The site on the protein component of ribonuclease P from Clostridia posed a mixed chemical problem. Its phenylalanines and aliphatic residues lay among lysines and arginines, so a binder had to cover nonpolar surface while accommodating charged neighbours. Every structure and binding outcome here came from computation, not measurement.

Target sequence: MKNALKREKDFNYVFNKGKRVGCRTLTMVYAKSNELKVGFCVSKKHGKAVKRNYVKRVLRSAFHEYSKTLGDYYIAFIPKIRDTYCLKEISKDMQYLFSKENLFK

Starting nanobody (VHH): QVQLVESGGGLVQPGGSLRLSCAASGFDFDFVDMYWVRQAPGKGPEWLSHMSGFFGTTKYTDSVKGRFTISRDNAKNTLYLQMNSLKPDDTAVYYCVARLVGQPGVLYWGQGTQVTVSS

A model of the two together, with the target as the first chain:
Amino acid sequence: MKNALKREKDFNYVFNKGKRVGCRTLTMVYAKSNELKVGFCVSKKHGKAVKRNYVKRVLRSAFHEYSKTLGDYYIAFIPKIRDTYCLKEISKDMQYLFSKENLFK
Amino acid sequence: QVQLVESGGGLVQPGGSLRLSCAASGFDFDFVDMYWVRQAPGKGPEWLSHMSGFFGTTKYTDSVKGRFTISRDNAKNTLYLQMNSLKPDDTAVYYCVARLVGQPGVLYWGQGTQVTVSS
Repeated sequence: MKNALKREKDFNYVFNKGKRVGCRTLTMVYAKSNELKVGFCVSKKHGKAVKRNYVKRVLRSAFHEYSKTLGDYYIAFIPKIRDTYCLKEISKDMQYLFSKENLFK
Repeated sequence: QVQLVESGGGLVQPGGSLRLSCAASGFDFDFVDMYWVRQAPGKGPEWLSHMSGFFGTTKYTDSVKGRFTISRDNAKNTLYLQMNSLKPDDTAVYYCVARLVGQPGVLYWGQGTQVTVSS
């Protein structure tokens, strides 16, 4: 089951009303909602198309580890600009952010 | 730290054109809602145009629709306002304004650039 943010209205909600928090590899913006949805904000600054697809895949895989344990939030991740994106590092940073902001059930 | 620096203003005759630039730094420009606002002497601020960050959706107030075009170049972290068919009523200080992602109720303003439309 995919928990994807898709509608512009929903992205605008989280961006304009949500809380921003960052760490070494990620910026997370989140807002309380009636369901769990996540978006991965990757731009041309992160690389060419192949690299952007890889970054999204890493983020998606890391998020999936936690999706059943999170409360009802709209979440947007903006990865920092880096040469490499490691699943283990990203997953650790996601867990840190979710813990810090008390997003686990 | 967040910085917004406008440039490109000046003196122009009615019917002329100007292109304003806003150089941005200190934030994730690509996903940020950006605005152009002008203020003429003795008047309140007039919100002219908006460009949403993630989707790039643009909006204009009626007084400038069709004459002004907002755009951005994410590679250069720069917002633009192309102003055509300028009128004396367009004389004002023009400001670039940002609403950062995840900071509700907070707006960042540049210092402004003067546009004067006169014969």

Residues were numbered sequentially along each chain, not by an antibody scheme. Each trial made one mutation in the baseline, the best design up to that point.

## Trial 1: Val101→Arg

The binder's Val101, in CDR3, lay against target Phe15 and Val29 and made a backbone hydrogen bond with Arg20. The Val101→Arg variant's predicted binding fell far below the baseline's. No reliable bound arrangement emerged. A long cation probably suited neither the nonpolar patch nor the nearby target arginine.

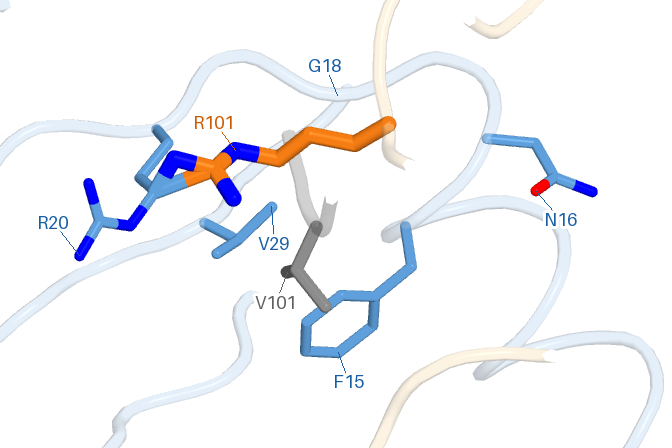
Val101→Arg near target Phe15, Arg20 and Val29, with the old side chain gray, the new one orange and target residues blue. These views use one predicted model apiece and draw its polar contacts as dashes; the discussion ignores those that don't recur across predictions.

## Trial 2: Phe31→Leu

Phe31, in the binder's CDR1, spanned target Cys41, Val42, Ser43 and Ile78. With leucine there, predicted affinity worsened sharply. Leu31 reached only Ile78, and contacts shifted elsewhere: binder Phe54 left target Phe11, binder Asn74 lost its hydrogen bond to Lys45, and binder Asp28 switched its salt bridge from Arg20 to Lys45. A new hydrogen bond from binder Arg99 to Asn16 did not compensate. The broad ring seemed to help seat the whole interface.

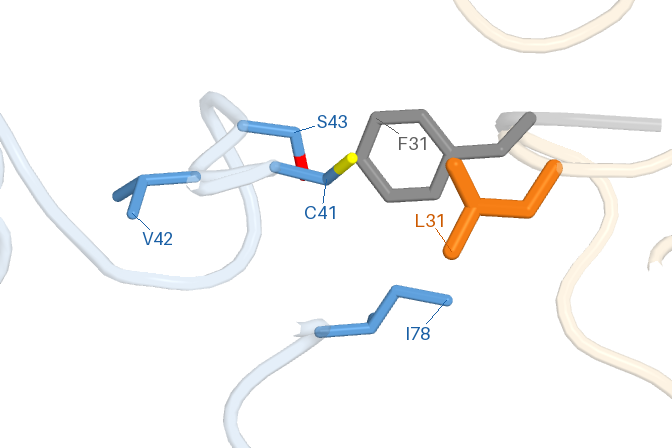
Phe31→Leu with target Cys41, Val42, Ser43 and Ile78.

## Trial 3: Phe55→His

In CDR2, binder Phe55 rested on target Glu8 and Phe11. The computed binding verdict for Phe55→His was much worse. His55 kept Glu8 but lost Phe11, and binder Val101 slipped off target Val29. The smaller, more polar ring was probably a poor partner for the target phenylalanine.

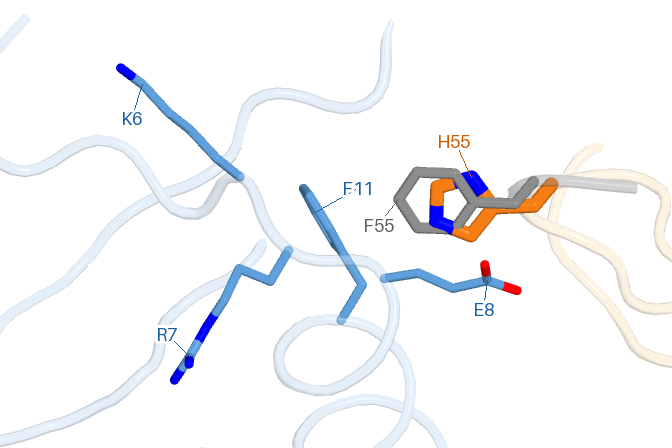
Phe55→His with target Lys6, Arg7, Glu8 and Phe11.

## Trial 4: Val101→Pro

This mutation replaced the binder valine that touched target Phe15 and Val29 and bonded through its backbone to Arg20. The Val101→Pro variant outperformed the baseline in predicted binding and was carried forward. Pro101 gave up Val29 but kept Phe15 and the backbone bond, while binder Arg99 gained a hydrogen bond to target Asn16. Proline restricts backbone rotation, so it may have held CDR3 in a suitable shape.

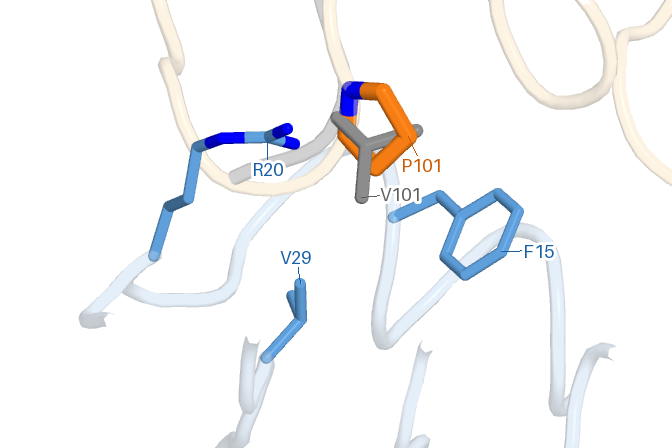
Val101→Pro with target Phe15, Arg20 and Val29.

## Trial 5: Pro104→Glu

Binder Pro104, further along CDR3, only grazed target Asn16, Lys17 and Gly18. Modelled affinity worsened with Pro104→Glu. The glutamate did form a salt bridge with Lys17, so the contacts did not explain the loss. An exposed ion pair may simply have gained little over solvation by water.

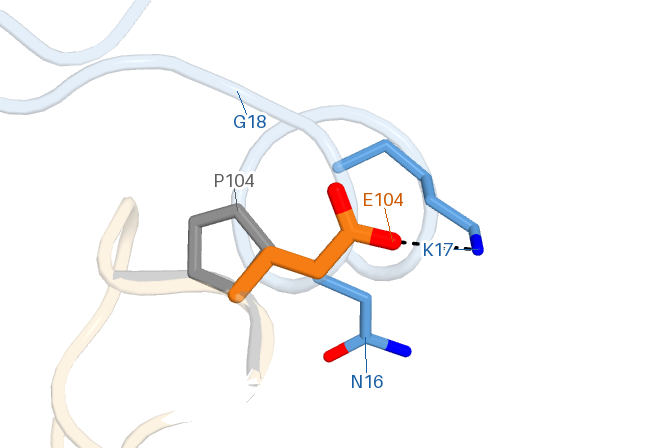
Pro104→Glu beside target Asn16, Lys17 and Gly18.

## Trial 6: Gly102→Asp

Gly102 in the binder's CDR3 made backbone-to-backbone hydrogen bonds with target Phe15 and Arg20. For Gly102→Asp, the predicted verdict was far worse binding. The variant could not be placed on the target with confidence. Such close backbone pairing probably left no room for a side chain, even an acidic one near basic residues.

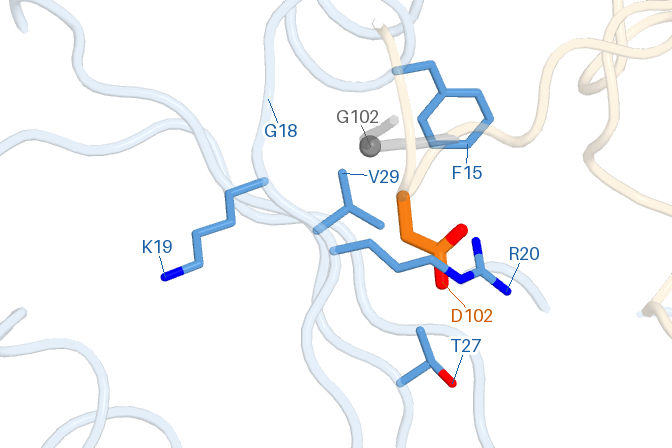
Gly102→Asp laid onto the earlier design's pose, with target Phe15, Gly18, Lys19 and Arg20.

## Trial 7: Pro101→Lys

Binder Pro101 touched target Phe15 and maintained the backbone bond to Arg20. The Pro101→Lys variant was predicted to bind far more weakly than the baseline. As with arginine, the model found no dependable complex. Length and positive charge were both plausible causes, along with the loss of proline's rigidity.

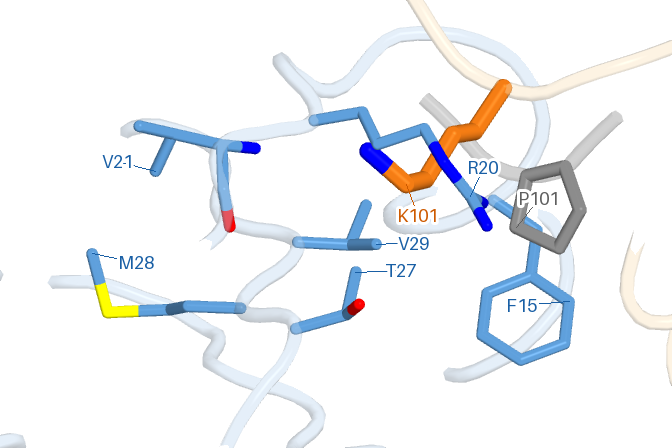
Pro101→Lys laid onto the earlier design's pose, with target Phe15, Arg20, Thr27 and Val29.

## Trial 8: Phe55→Tyr

In this baseline, binder Phe55 contacted target Arg7, Glu8 and Phe11. Expected affinity worsened with Phe55→Tyr. Tyr55 stayed against Arg7 and Glu8 and added a hydrogen bond to the Lys6 backbone, but it left Phe11. Histidine had lost the same partner, suggesting that contact with this target ring mattered more than an extra polar bond.

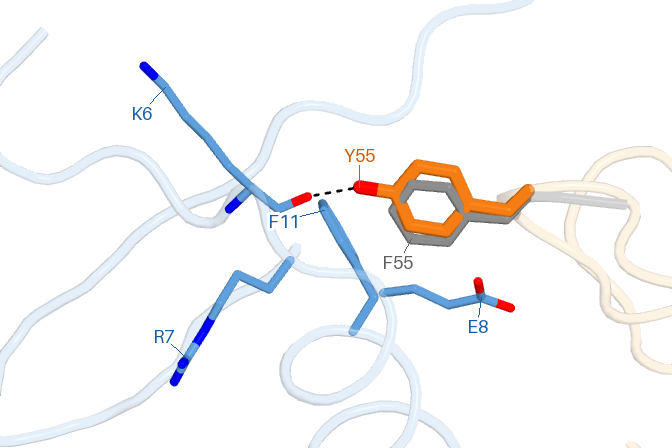
Phe55→Tyr with target Lys6, Arg7, Glu8 and Phe11.

## Trial 9: Pro101→Phe

An aromatic ring replaced binder Pro101, which sat against target Phe15 with its backbone bonded to Arg20. The computed verdict for Pro101→Phe was a steep decline in binding, and no trustworthy binding geometry was found. Phenylalanine is uncharged, so charge alone could not account for the losses at this position. Bulk was the likelier common cause, since compact valine and proline both fitted.

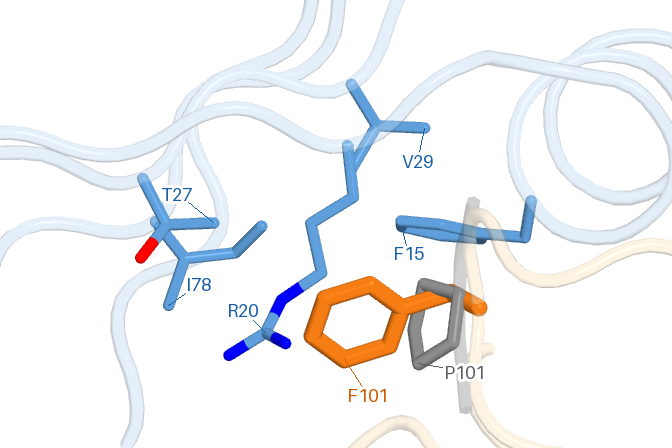
Pro101→Phe with target Phe15, Arg20, Val29 and Ile78.

## Trial 10: Asp30→Trp

Asp30, in the binder's CDR1, lay against target Ser43 and Lys45, hydrogen bonding to the serine and forming a salt bridge with the lysine. The Asp30→Trp variant underperformed the baseline by a wide margin in predicted binding. Trp30 merely leaned on Ser43, and the bond between binder Asn74 and Lys45 also disappeared. The small carboxylate had apparently organized a polar network that an indole could not sustain.

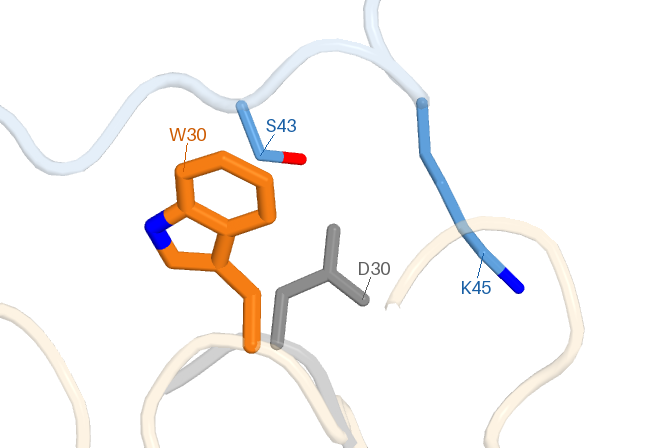
Asp30→Trp with target Ser43 and Lys45.

## Trial 11: Phe54→Met

Binder Phe54, in CDR2, nestled against target Phe11, Phe15 and Cys41. Predicted affinity improved with Phe54→Met, which joined Pro101 in the baseline. Met54 kept Phe11 and Cys41 but did not reach Phe15 in this model, so added contact did not explain the gain. A flexible, nonpolar thioether may have settled among the target's rings more easily than another rigid ring.

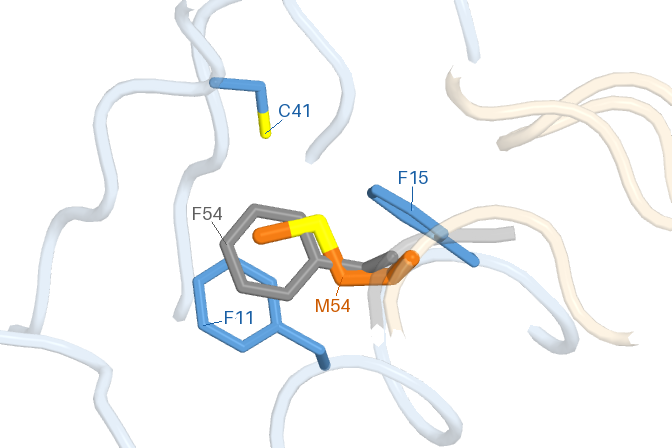
Phe54→Met with target Phe11, Phe15 and Cys41.

## Trial 12: Ser52→Asp

Ser52, also in the binder's CDR2, made only glancing contact with target Glu8. The modelled binding verdict for Ser52→Asp was worse. The new carboxylate sat close to that of Glu8, and the two probably repelled each other. Although the site was largely basic, the nearest charge here was negative.

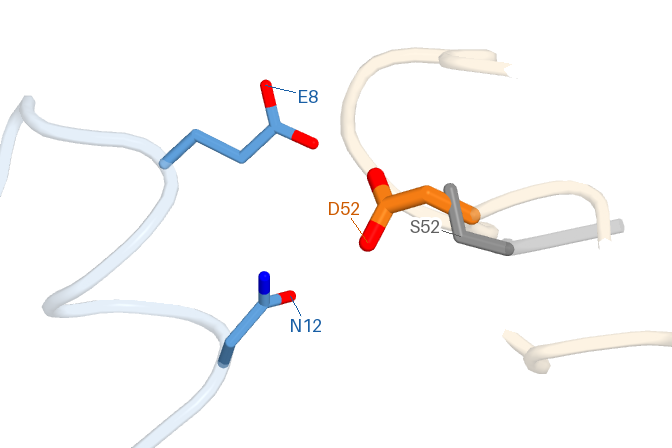
Ser52→Asp near target Glu8 and Asn12.

## Trial 13: Gly102→Val

This mutation put a branched, nonpolar side chain on binder Gly102, whose backbone paired with those of target Phe15 and Arg20. The variant's predicted binding trailed the baseline's by a long way. Its position on the target remained uncertain. Neutral valine thus shared the outcome of aspartate, pointing to crowding or a need for backbone angles that glycine adopts most easily.

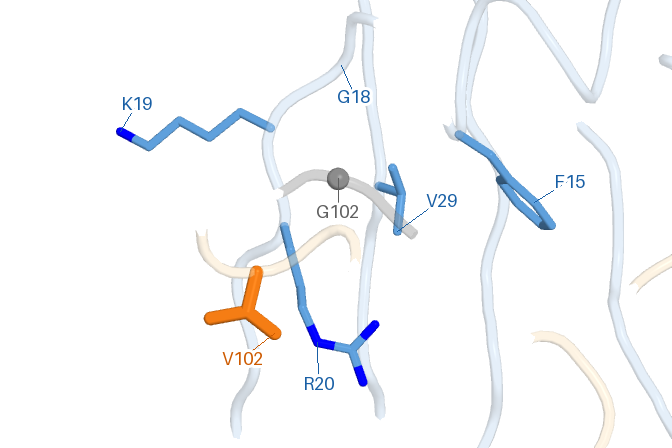
Gly102→Val laid onto the earlier design's pose, with target Phe15, Gly18, Lys19 and Arg20.

## Trial 14: Pro104→Val

Binder Pro104 still lay at the fringe, brushing target Asn16, Lys17 and Gly18. Computed affinity was roughly maintained with Pro104→Val, and the baseline kept its proline. Val104 rested against Lys17. Set beside the glutamate result, this suggested that the position accepted a small nonpolar residue more readily than an acid, and that proline's ring was not essential.

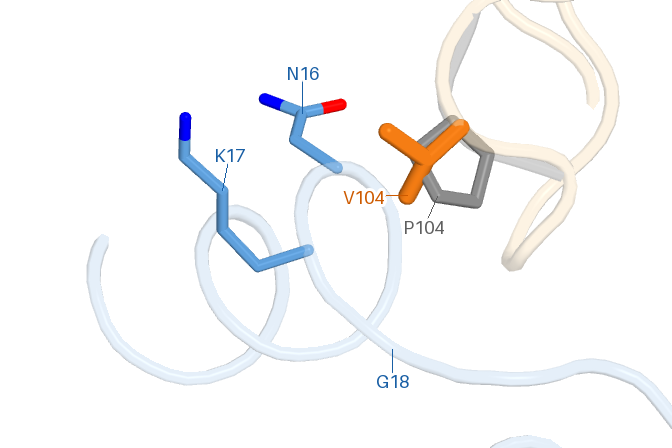
Pro104→Val beside target Asn16, Lys17 and Gly18.

## Trial 15: Gly102→Ile

Isoleucine replaced binder Gly102, at the backbone hydrogen bonds to target Phe15 and Arg20. The predicted verdict for Gly102→Ile was much poorer binding. The model again offered no credible docked structure. Every side chain tried here had this effect, consistent with a loop that needed glycine to approach the target's backbone.

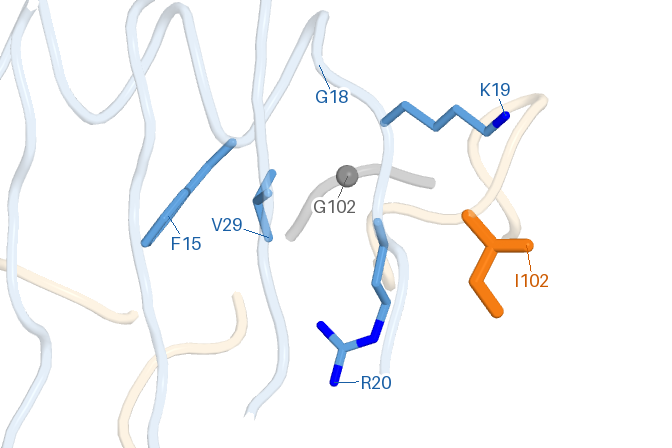
Gly102→Ile laid onto the earlier design's pose, with target Phe15, Gly18, Lys19 and Arg20.

## Trial 16: Asp28→Phe

Asp28, in the binder's CDR1, had formed a salt bridge with target Arg20 in the starting design, but in this baseline it only touched Ile78. The Asp28→Phe variant surpassed the baseline in predicted binding and was kept. Phe28 retained Ile78 and extended to Lys45, His46 and Ile81. A carboxylate without an ionic partner had given way to a ring that could cover the isoleucines and, probably, the hydrocarbon part of the lysine.

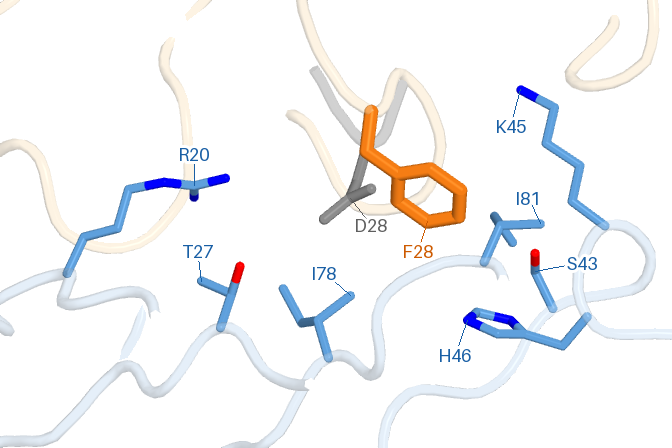
Asp28→Phe with target Lys45, His46, Ile78 and Ile81.

## The resulting design

The best design carried Asp28→Phe/Phe54→Met/Val101→Pro. Its predicted binding was far better than that of the starting nanobody, and its interface was modelled with confidence. In that model, binder Met54 and Phe31 both reached target Phe15.

Final sequence: QVQLVESGGGLVQPGGSLRLSCAASGFFFDFVDMYWVRQAPGKGPEWLSHMSGMFGTTKYTDSVKGRFTISRDNAKNTLYLQMNSLKPDDTAVYYCVARLPGQPGVLYWGQGTQVTVSS

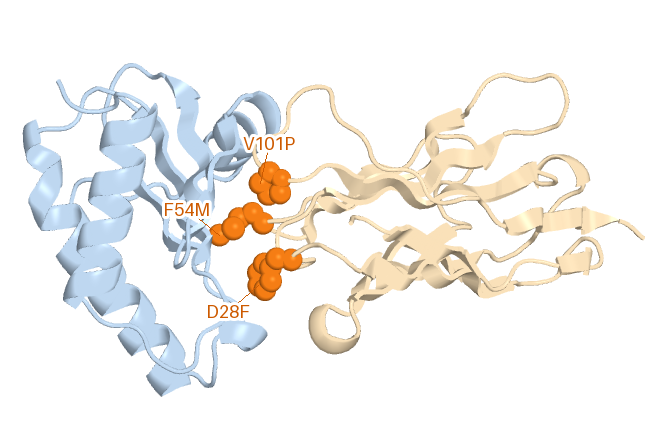
The whole final complex, with the target pale blue, the binder pale orange and the side chains that differ from the start as orange spheres.

## What this target wanted from a binder

The predictions favored nonpolar cover shaped to each part of the site. Binder positions 28 and 31 did best with phenylalanine, over the target surface formed by Cys41, Val42, Ile78 and Ile81. Position 54 preferred flexible methionine among target Phe11, Phe15 and Cys41, while position 55 preferred an unsubstituted phenyl ring against Phe11. In CDR3, the models favored a compact residue at 101, with proline the best tried, and glycine at 102, preserving the backbone bonds to target Phe15 and Arg20.

The main polar anchor appeared to be binder Asp30, engaging target Ser43 and Lys45. Binder Thr57 also hydrogen bonded to Glu8, and framework Asn74 and Asn77 to Lys45, though these were never varied.

The predictions disfavored bulk at binder position 101, side chains at 102, leucine at 31, more polar rings at 55 and tryptophan at 30. They also gave no support to adding acids simply because the target was basic: aspartate at 52 met a like charge, and glutamate at 104 lowered predicted affinity despite its salt bridge.